Side-chain replacements in a minibinder against a Bacillus nucleotidyltransferase domain-containing protein

The target is a nucleotidyltransferase domain-containing protein from the Bacillus cereus group.

Target sequence: MNEKAQKELHTLVKQITNTNQEVVKVILFGSYAYGSPNEDSDFDLCVLVNDTVENVREIRKQIHLSVYEIMETPIDLMVYQVSKFKARASNVVTLEYKIDKEGVVLHGEQ

Starting minibinder: QNLRSDLYSPYELRVYDEIIAKYQAWVKANGKPSSRERRAKARELIEQAAEKYEGVDFSVAEFLFDMELLEQQ

Computed backbone of the complex, before any changes:
């Protein structure tokens, strides 16, 4: 991944985590993590939030709003409570399994 | 098609199934669309559903992964 993309992601993750305190972990997946990104590629981010969050749709909206003014590369967000992500990631045929095994952790513990 | 029944409400699943049907019809009509074309169409359909249906908010990457699984069956 090139230096511009790395700097962009660093800035995005800082903004996301500074403005959204429920965020526990941020994982990059897709072409920028393990593929061959092109100029039309999105940043694919999996955001794990505290299990006490009831409305992940609202958190997804808040994250988009927090990065809107600084975003250059388009972002595609998946937002989960930690326990729901773990449950899906235990099944080898899911995207969540692939994210858990092959994704790049940008924020939070492994 | 119950790919997301552990995550989505019955309402969300009905909308998701509608998007799947539209996407699959589009793929059939367009031969073998490229990855770029597939992502653009999925985004279009997901955004249209978000405008039409209250409280629907699907990830494009999640949807495309699911479509790839269905095509491998």
């Amino acid at each position: 991944m090139n230096e511009k993309a790395q700097k962009e992601l660093h800035t995005l993750v800082k903004q996301i985590t500074n403005t959204n305190q429920e965020v526990v972990k941020v994982i990059l997946f897709g072409s920028y993590a393990y593929g061959s990104p092109n100029e039309d590629s999105d940043f694919d981010l999996c955001v794990l939030v505290n299990d006490t969050v009831e409305n992940v749709r609202e958190i997804r909206k808040q994250i988009h709003l927090s990065v809107y003014e600084i975003m250059e590369t388009p972002i595609d967000l998946m937002v989960y409570q930690v326990s729901k992500f773990k449950a899906r990631a235990s099944n080898v045929v899911t995207l969540e399994y692939k994210i858990d095994k092959e994704g790049v952790v940008l924020h939070g513990e492994q | 098609q119950n790919l997301r029944s552990d995550l989505y409400s019955p309402y969300e699943l009905r909308v998701y199934d509608e998007i799947i049907a539209k996407y699959q019809a589009w793929v059939k009509a367009n031969g073998k669309p490229s990855s770029r074309e597939r992502r653009a169409k999925a985004r279009e359909l997901i955004e249209q559903a978000a405008e039409k249906y209250e409280g629907v908010d699907f990830s494009v990457a999640e949807f495309l992964f699911d479509m790839e699984l269905l095509e491998q069956q």

All structures here are computer models, and every effect on binding is predicted from them rather than measured.

Q: Phe65, in the binder's third helix, rests against the target's Thr94 and Leu95. Is the design predicted to be a worse binder after F65W?

A: No, it is predicted to bind better, and F65W is carried forward. Trp65 keeps those contacts, reaches the target's Lys98 and hydrogen-bonds to the backbone of its Val93. The larger ring and its NH donor, which phenylalanine lacks, probably explain the gain. Elsewhere, binder Asp57 gains a backbone hydrogen bond with target Arg60.

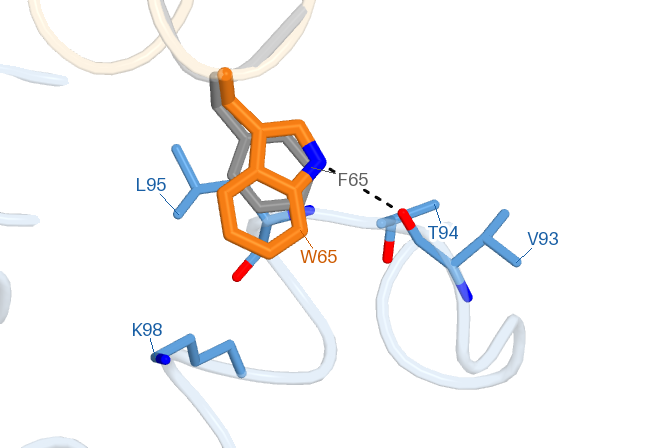
F65W beside target Val93, Thr94, Leu95 and Lys98, with the old side chain in gray, the new one in orange and target residues in blue. These views use one predicted model apiece and draw its polar contacts as dashes; a bond that most other predictions lack is treated as absent in the text.

Q: In the same helix, Val60 and Ala61 make backbone hydrogen bonds with Asp76 on a target strand, and Ala61 also touches target Phe29. Would V60L/A61I bind any differently from the best design so far?

A: Yes, far more weakly by prediction, and both replacements are dropped. The mutant cannot be placed reliably on the target. Larger side chains may crowd a spot where the backbone must come close, but neither replacement can be blamed alone.

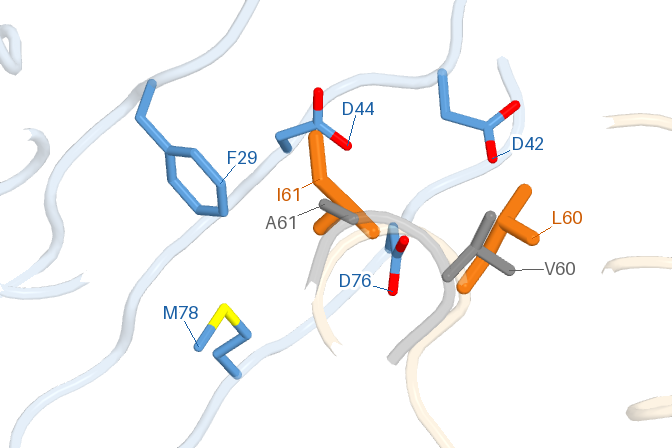
V60L/A61I with target Phe29, Asp42, Asp44, Asp76 and Met78.

Q: Glu12, in the binder's first helix, forms a salt bridge with target Arg57. Does E12L retain, exceed or fall short of the binding of the best design so far?

A: It retains about the same predicted binding, so Glu12 stays. Leu12 lies against Arg57, and binder Trp65 picks up packing with target Val93. Nonpolar contact may roughly make up for the lost charge pair.

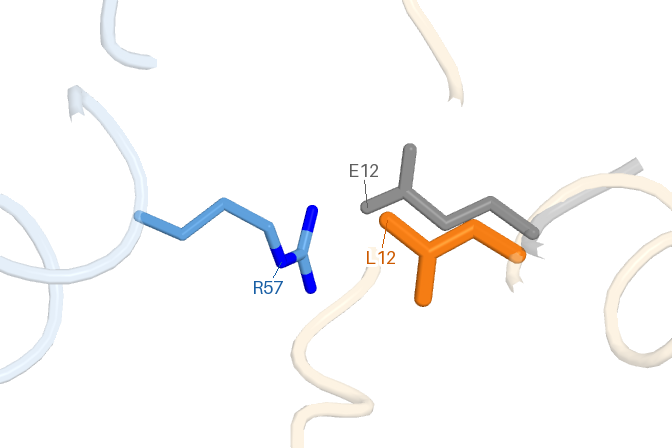
E12L next to target Arg57.

Q: E12M/R43Y changes that same partner of Arg57 along with Arg43, in the binder's second helix, which pairs with Asp42 on a target loop. Is it predicted to strengthen or weaken binding?

A: To weaken it, and the mutant is set aside. Neither new side chain keeps a steady hold on the target, and binder Leu7 loses its contact with target Arg88. Giving up salt bridges for nothing in return is the likely cost, though each replacement's share is unknown.

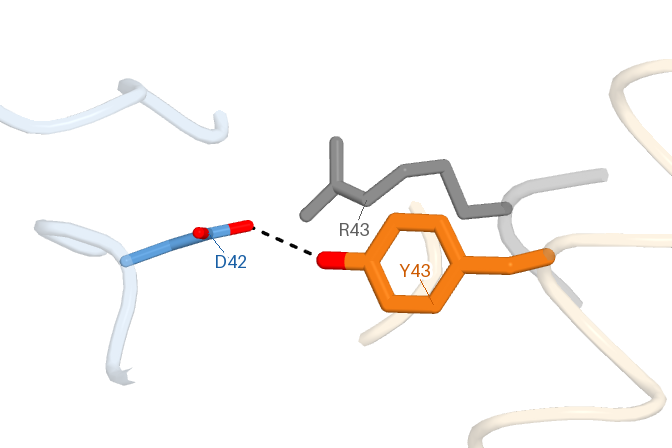
R43Y, from the E12M/R43Y mutant, next to target Asp42.

Q: Phe58, in the binder loop before the third helix, makes a backbone hydrogen bond with target Arg60. How would you rate F58R: helps, hurts or neutral?

A: It hurts predicted binding badly, and Phe58 remains. No dependable bound arrangement emerges, so there are no new contacts to read. A positive charge may be unwelcome near the target's Arg57 and Arg60, or the loop may need the aromatic ring to hold its shape.

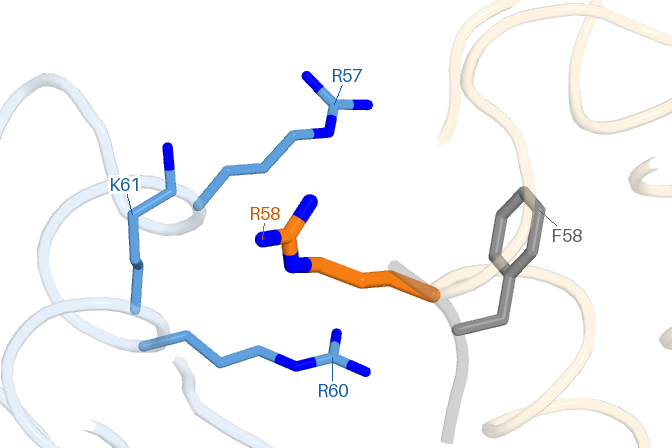
F58R with target Arg57, Arg60 and Lys61.

Q: Binder Trp65 lies against the target's Thr94, Leu95 and Lys98 and bonds to its Val93 backbone. Is the W65V mutant a worse binder than the best design so far?

A: Yes, it is predicted to be far worse, and tryptophan is kept. The model gives no trustworthy placement for this mutant. Valine is probably too short to cover the patch, and its side chain cannot donate a hydrogen bond.

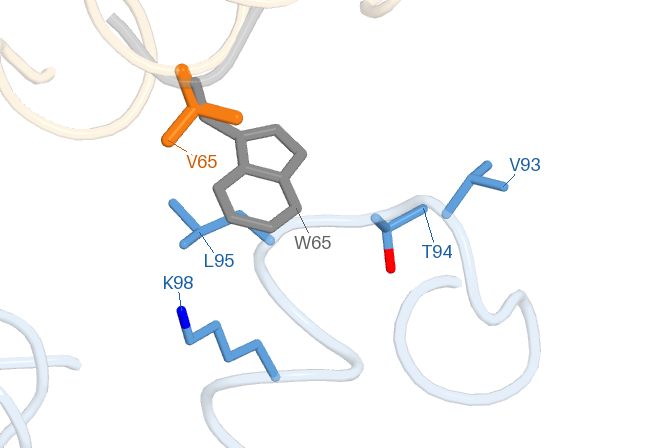
W65V with target Val93, Thr94, Leu95 and Lys98.

Q: Leu7, in the binder's opening loop, touches the target's Tyr80, Lys84 and Arg88. Would L7I leave the binder holding the target any differently?

A: Yes, more strongly according to the prediction, and L7I joins the design. Ile7 still meets Tyr80 and Arg88 but no longer Lys84. Binder Glu62 gains a hydrogen bond to Tyr80, while binder Gly55 loses its backbone bond with target Arg57. These exchanges do not clearly explain the gain; branching nearer the backbone may seat the loop better.

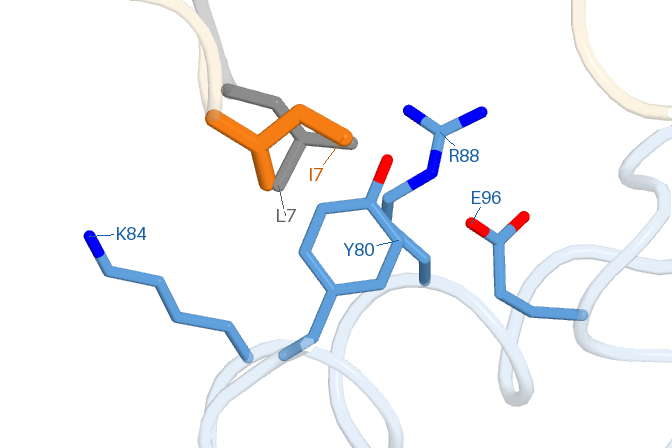
L7I among target Tyr80, Lys84, Arg88 and Glu96.

Q: Binder Ala61 meets the target's Phe29 and Asp76, while Trp65 covers its Val93, Thr94, Leu95 and Lys98. Does A61S/W65H match, exceed or fall short of the best design so far?

A: It falls short in predicted binding and is not kept. Ser61 adds hydrogen bonds to target Asp44 and Asp76. His65 bonds to the backbones of Val93 and Leu95 but no longer packs against Val93 or Lys98. Farther off, binder Arg4 gains contacts with target Tyr80 and Arg88, and binder Tyr8 with target Arg57. The added bonds may not repay the loss of the large ring, though this mutant alone cannot separate the replacements.

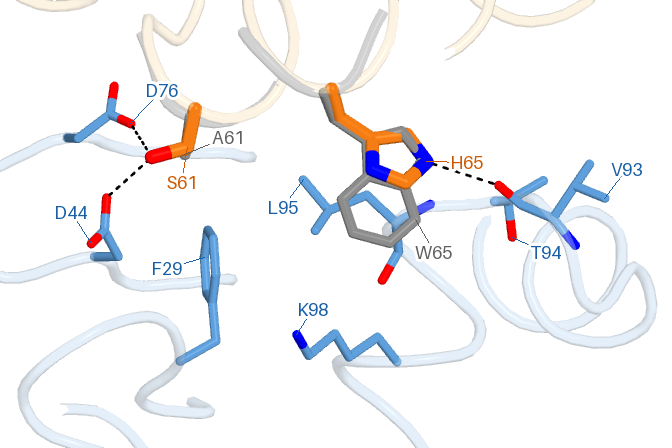
A61S/W65H with target Phe29, Asp44, Asp76, Val93, Thr94, Leu95 and Lys98.

Q: Now take A61S by itself, replacing the alanine that touches target Phe29 and makes a backbone bond with Asp76. Is it predicted to strengthen or weaken binding?

A: Neither; predicted binding stays about the same, and Ala61 remains. Serine keeps alanine's contacts and again bonds to target Asp44 and Asp76, perhaps only recovering the cost of taking these polar groups out of water. This points to W65H as the likely source of the previous mutant's loss.

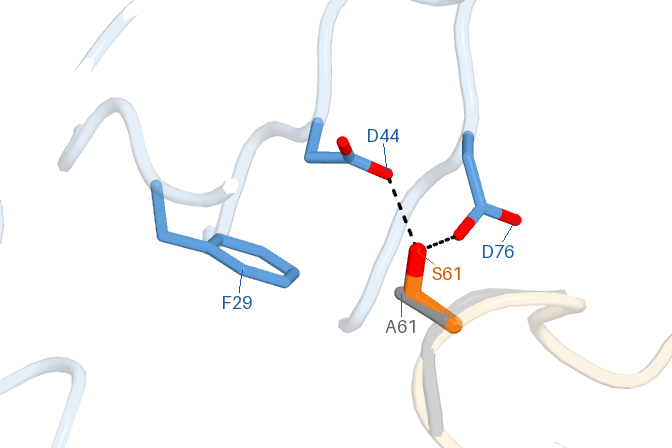
A61S with target Phe29, Asp44 and Asp76.

Q: In the binder's second helix, Arg43 forms a salt bridge with target Asp42, and Ala50 makes no lasting contact with the target. Does R43K/A50K help, hurt or make no difference?

A: It helps predicted binding, and both replacements are carried forward. Lys43 preserves the salt bridge and Lys50 finds no steady partner, so the contacts leave the gain unexplained. Extra positive charge may suit a helix facing the target's Asp40, Asp42 and Asp44, but neither replacement can take the credit alone.

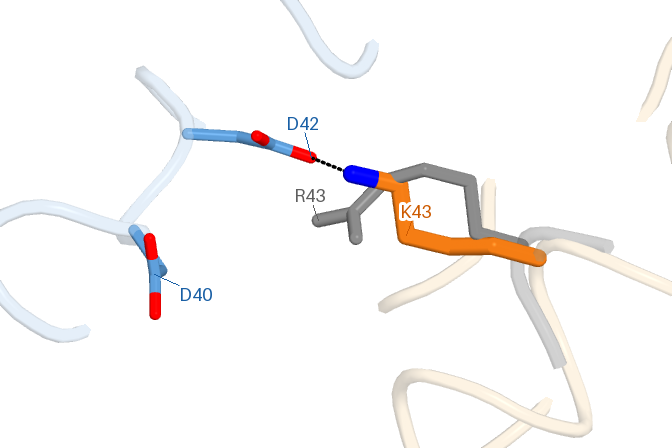
R43K, from the R43K/A50K mutant, with target Asp40 and Asp42.

Q: Asp57, in a binder loop, leans on target Arg60 and shares a backbone hydrogen bond with it, while Ala61 sits by target Phe29 and Asp76. Is the design a worse binder after D57A/A61V?

A: Yes, its predicted binding is far weaker, and the mutant is discarded. Ala57 still touches Arg60 but loses the hydrogen bond. Val61 keeps alanine's contacts and reaches target Leu95, binder Arg4 bonds to target Tyr80, and binder Glu12 pairs with Arg60. Removing an acid beside Arg60, crowding position 61, or both could outweigh these additions.

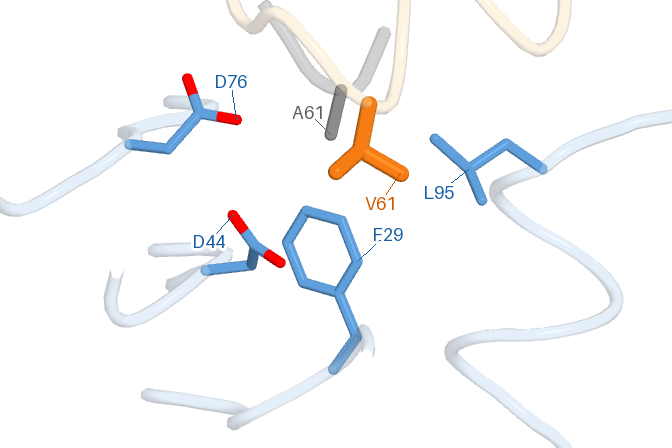
A61V, from the D57A/A61V mutant, with target Phe29, Asp44, Asp76 and Leu95.

Q: Glu62, in the binder's third helix, touches target Met78 and hydrogen-bonds to Tyr80, and it lies near the like charge of target Glu96. Would E62M change how well the design binds?

A: No, predicted binding is essentially unchanged, and the replacement is not adopted. Met62 keeps the Met78 contact, and binder Ser59 now touches that residue too. Relief from charge repulsion may be offset by the lost hydrogen bond together with the cost of fitting a long, flexible side chain.

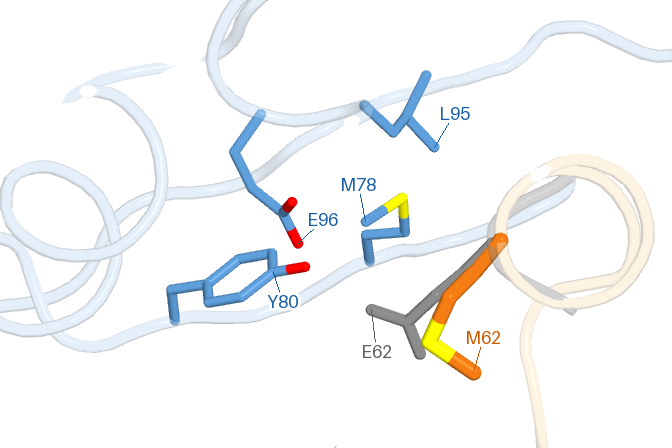
E62M with target Met78, Tyr80, Leu95 and Glu96.

Q: E62A replaces the same glutamate, beside target Met78, Tyr80 and Glu96. Does this mutant retain, exceed or fall short of the binding of the best design so far?

A: It is predicted to exceed it, and E62A is adopted. Ala62 still touches Met78. Methionine also removes the charge and brings no gain, so repulsion cannot be the whole story. The position seems to prefer a side chain that is small as well as uncharged.

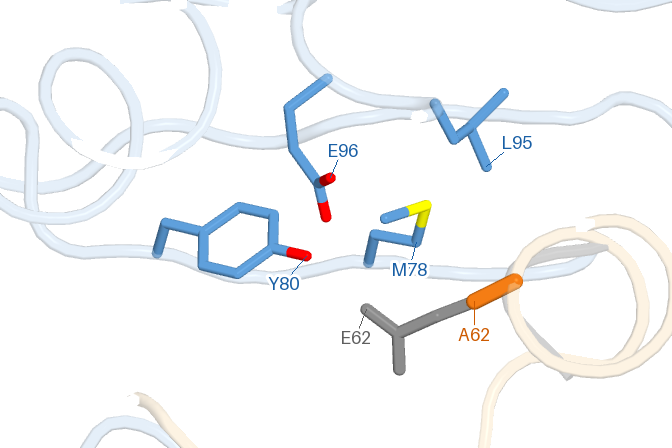
E62A with target Met78, Tyr80, Leu95 and Glu96.

Q: Arg39, in the binder's second helix, forms salt bridges with target Asp42 and Asp44. Is R39H predicted to strengthen or weaken binding?

A: Neither; the prediction stays about level, and Arg39 is left in place. His39 only grazes Asp42, and the salt bridges are gone. The contacts do not explain why this costs so little, although charge pairs competing with water often contribute less than their appearance suggests.

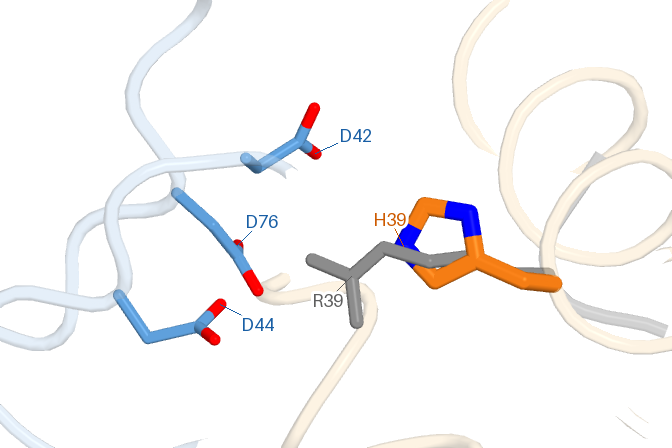
R39H with target Asp42, Asp44 and Asp76.

Q: Binder Trp65 still bonds to the target's Val93 backbone and covers Thr94, Leu95 and Lys98. How would you rate W65I: helps, hurts or neutral?

A: It hurts predicted binding severely, so Trp65 stays. As with valine, the mutant has no convincing position on the target. Being nonpolar is apparently not enough here, and the patch seems to need a broad, flat ring.

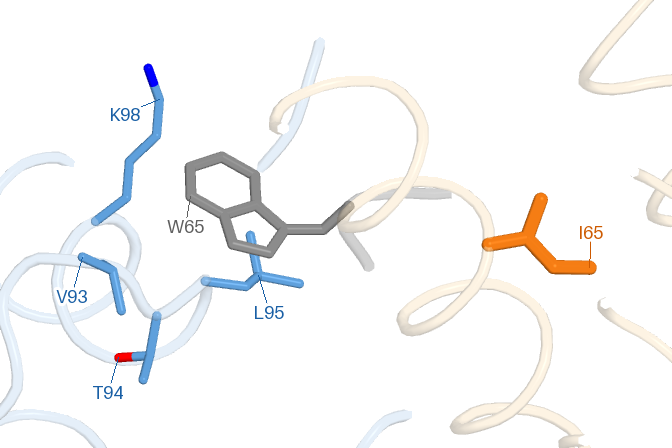
W65I laid onto the earlier design's pose, with target Val93, Thr94, Leu95 and Lys98.

Q: Binder Ala61 rests on target Phe29 and makes its backbone hydrogen bond with Asp76. Is the A61P mutant a worse binder than the best design so far?

A: Yes, it is predicted to bind worse, and alanine is kept. Pro61 touches Phe29 and Asp76, but the hydrogen bond disappears, as expected for a residue with no backbone NH. That loss is the likely cause, and a new backbone bond between binder Leu3 and target Arg88 does not appear to make up for it.

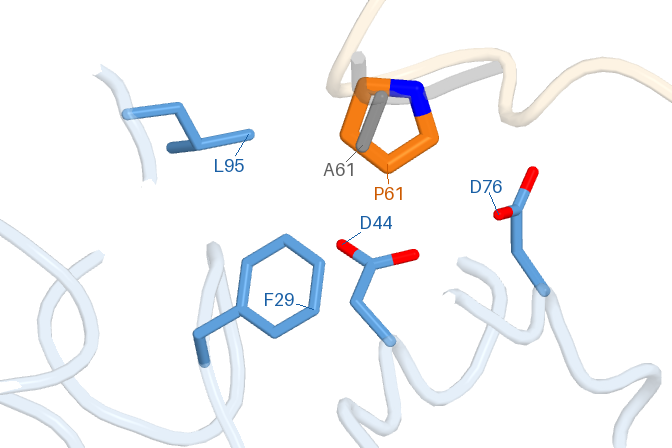
A61P with target Phe29, Asp44, Asp76 and Leu95.

The best design overall is L7I/R43K/A50K/E62A/F65W. It is predicted to bind far better than the starting design, and its interface is modelled with confidence.

Final sequence: QNLRSDIYSPYELRVYDEIIAKYQAWVKANGKPSSRERRAKAKELIEQAKEKYEGVDFSVAAFLWDMELLEQQ

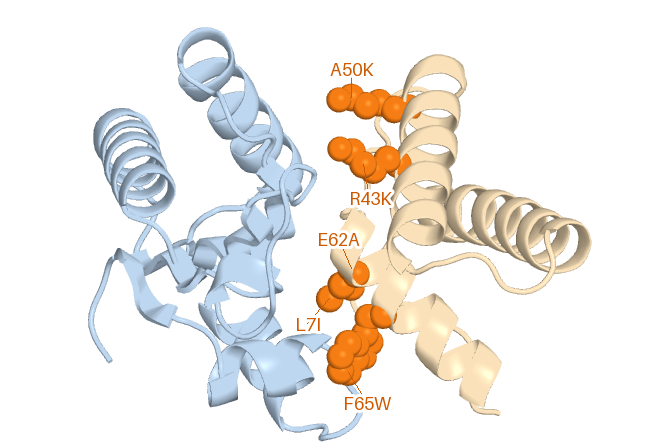
The whole final complex, with the target in pale blue, the binder in pale orange and the side chains that differ from the start as orange spheres.

What, then, does this target want from a binder? The predictions put most weight on the binder's third helix and the loop leading into it. At position 65 they favor tryptophan, which spans target Thr94, Leu95 and Lys98 and bonds to the Val93 backbone. At 61 they favor a small residue with a free backbone NH, alanine or serine, beside target Phe29 and Asp76. At 62 they favor small, uncharged alanine against target Met78.

Around this core, the predictions favor isoleucine over leucine at binder position 7, against target Tyr80 and Arg88, and lysines at 43 and 50, judged only as a pair, on the helix facing the target's acidic loop. Binder Glu12 and Asp57 complement the target's Arg57 and Arg60, but not every salt bridge is essential: leucine at 12 and histidine at 39 are each tolerated.

The predictions argue against valine, isoleucine and probably histidine at binder position 65, proline at 61 and arginine at 58. From paired replacements only, they also discourage enlarging 60 and 61 together, combining valine at 61 with the loss of Asp57, and giving up the charges at 12 and 43 at once.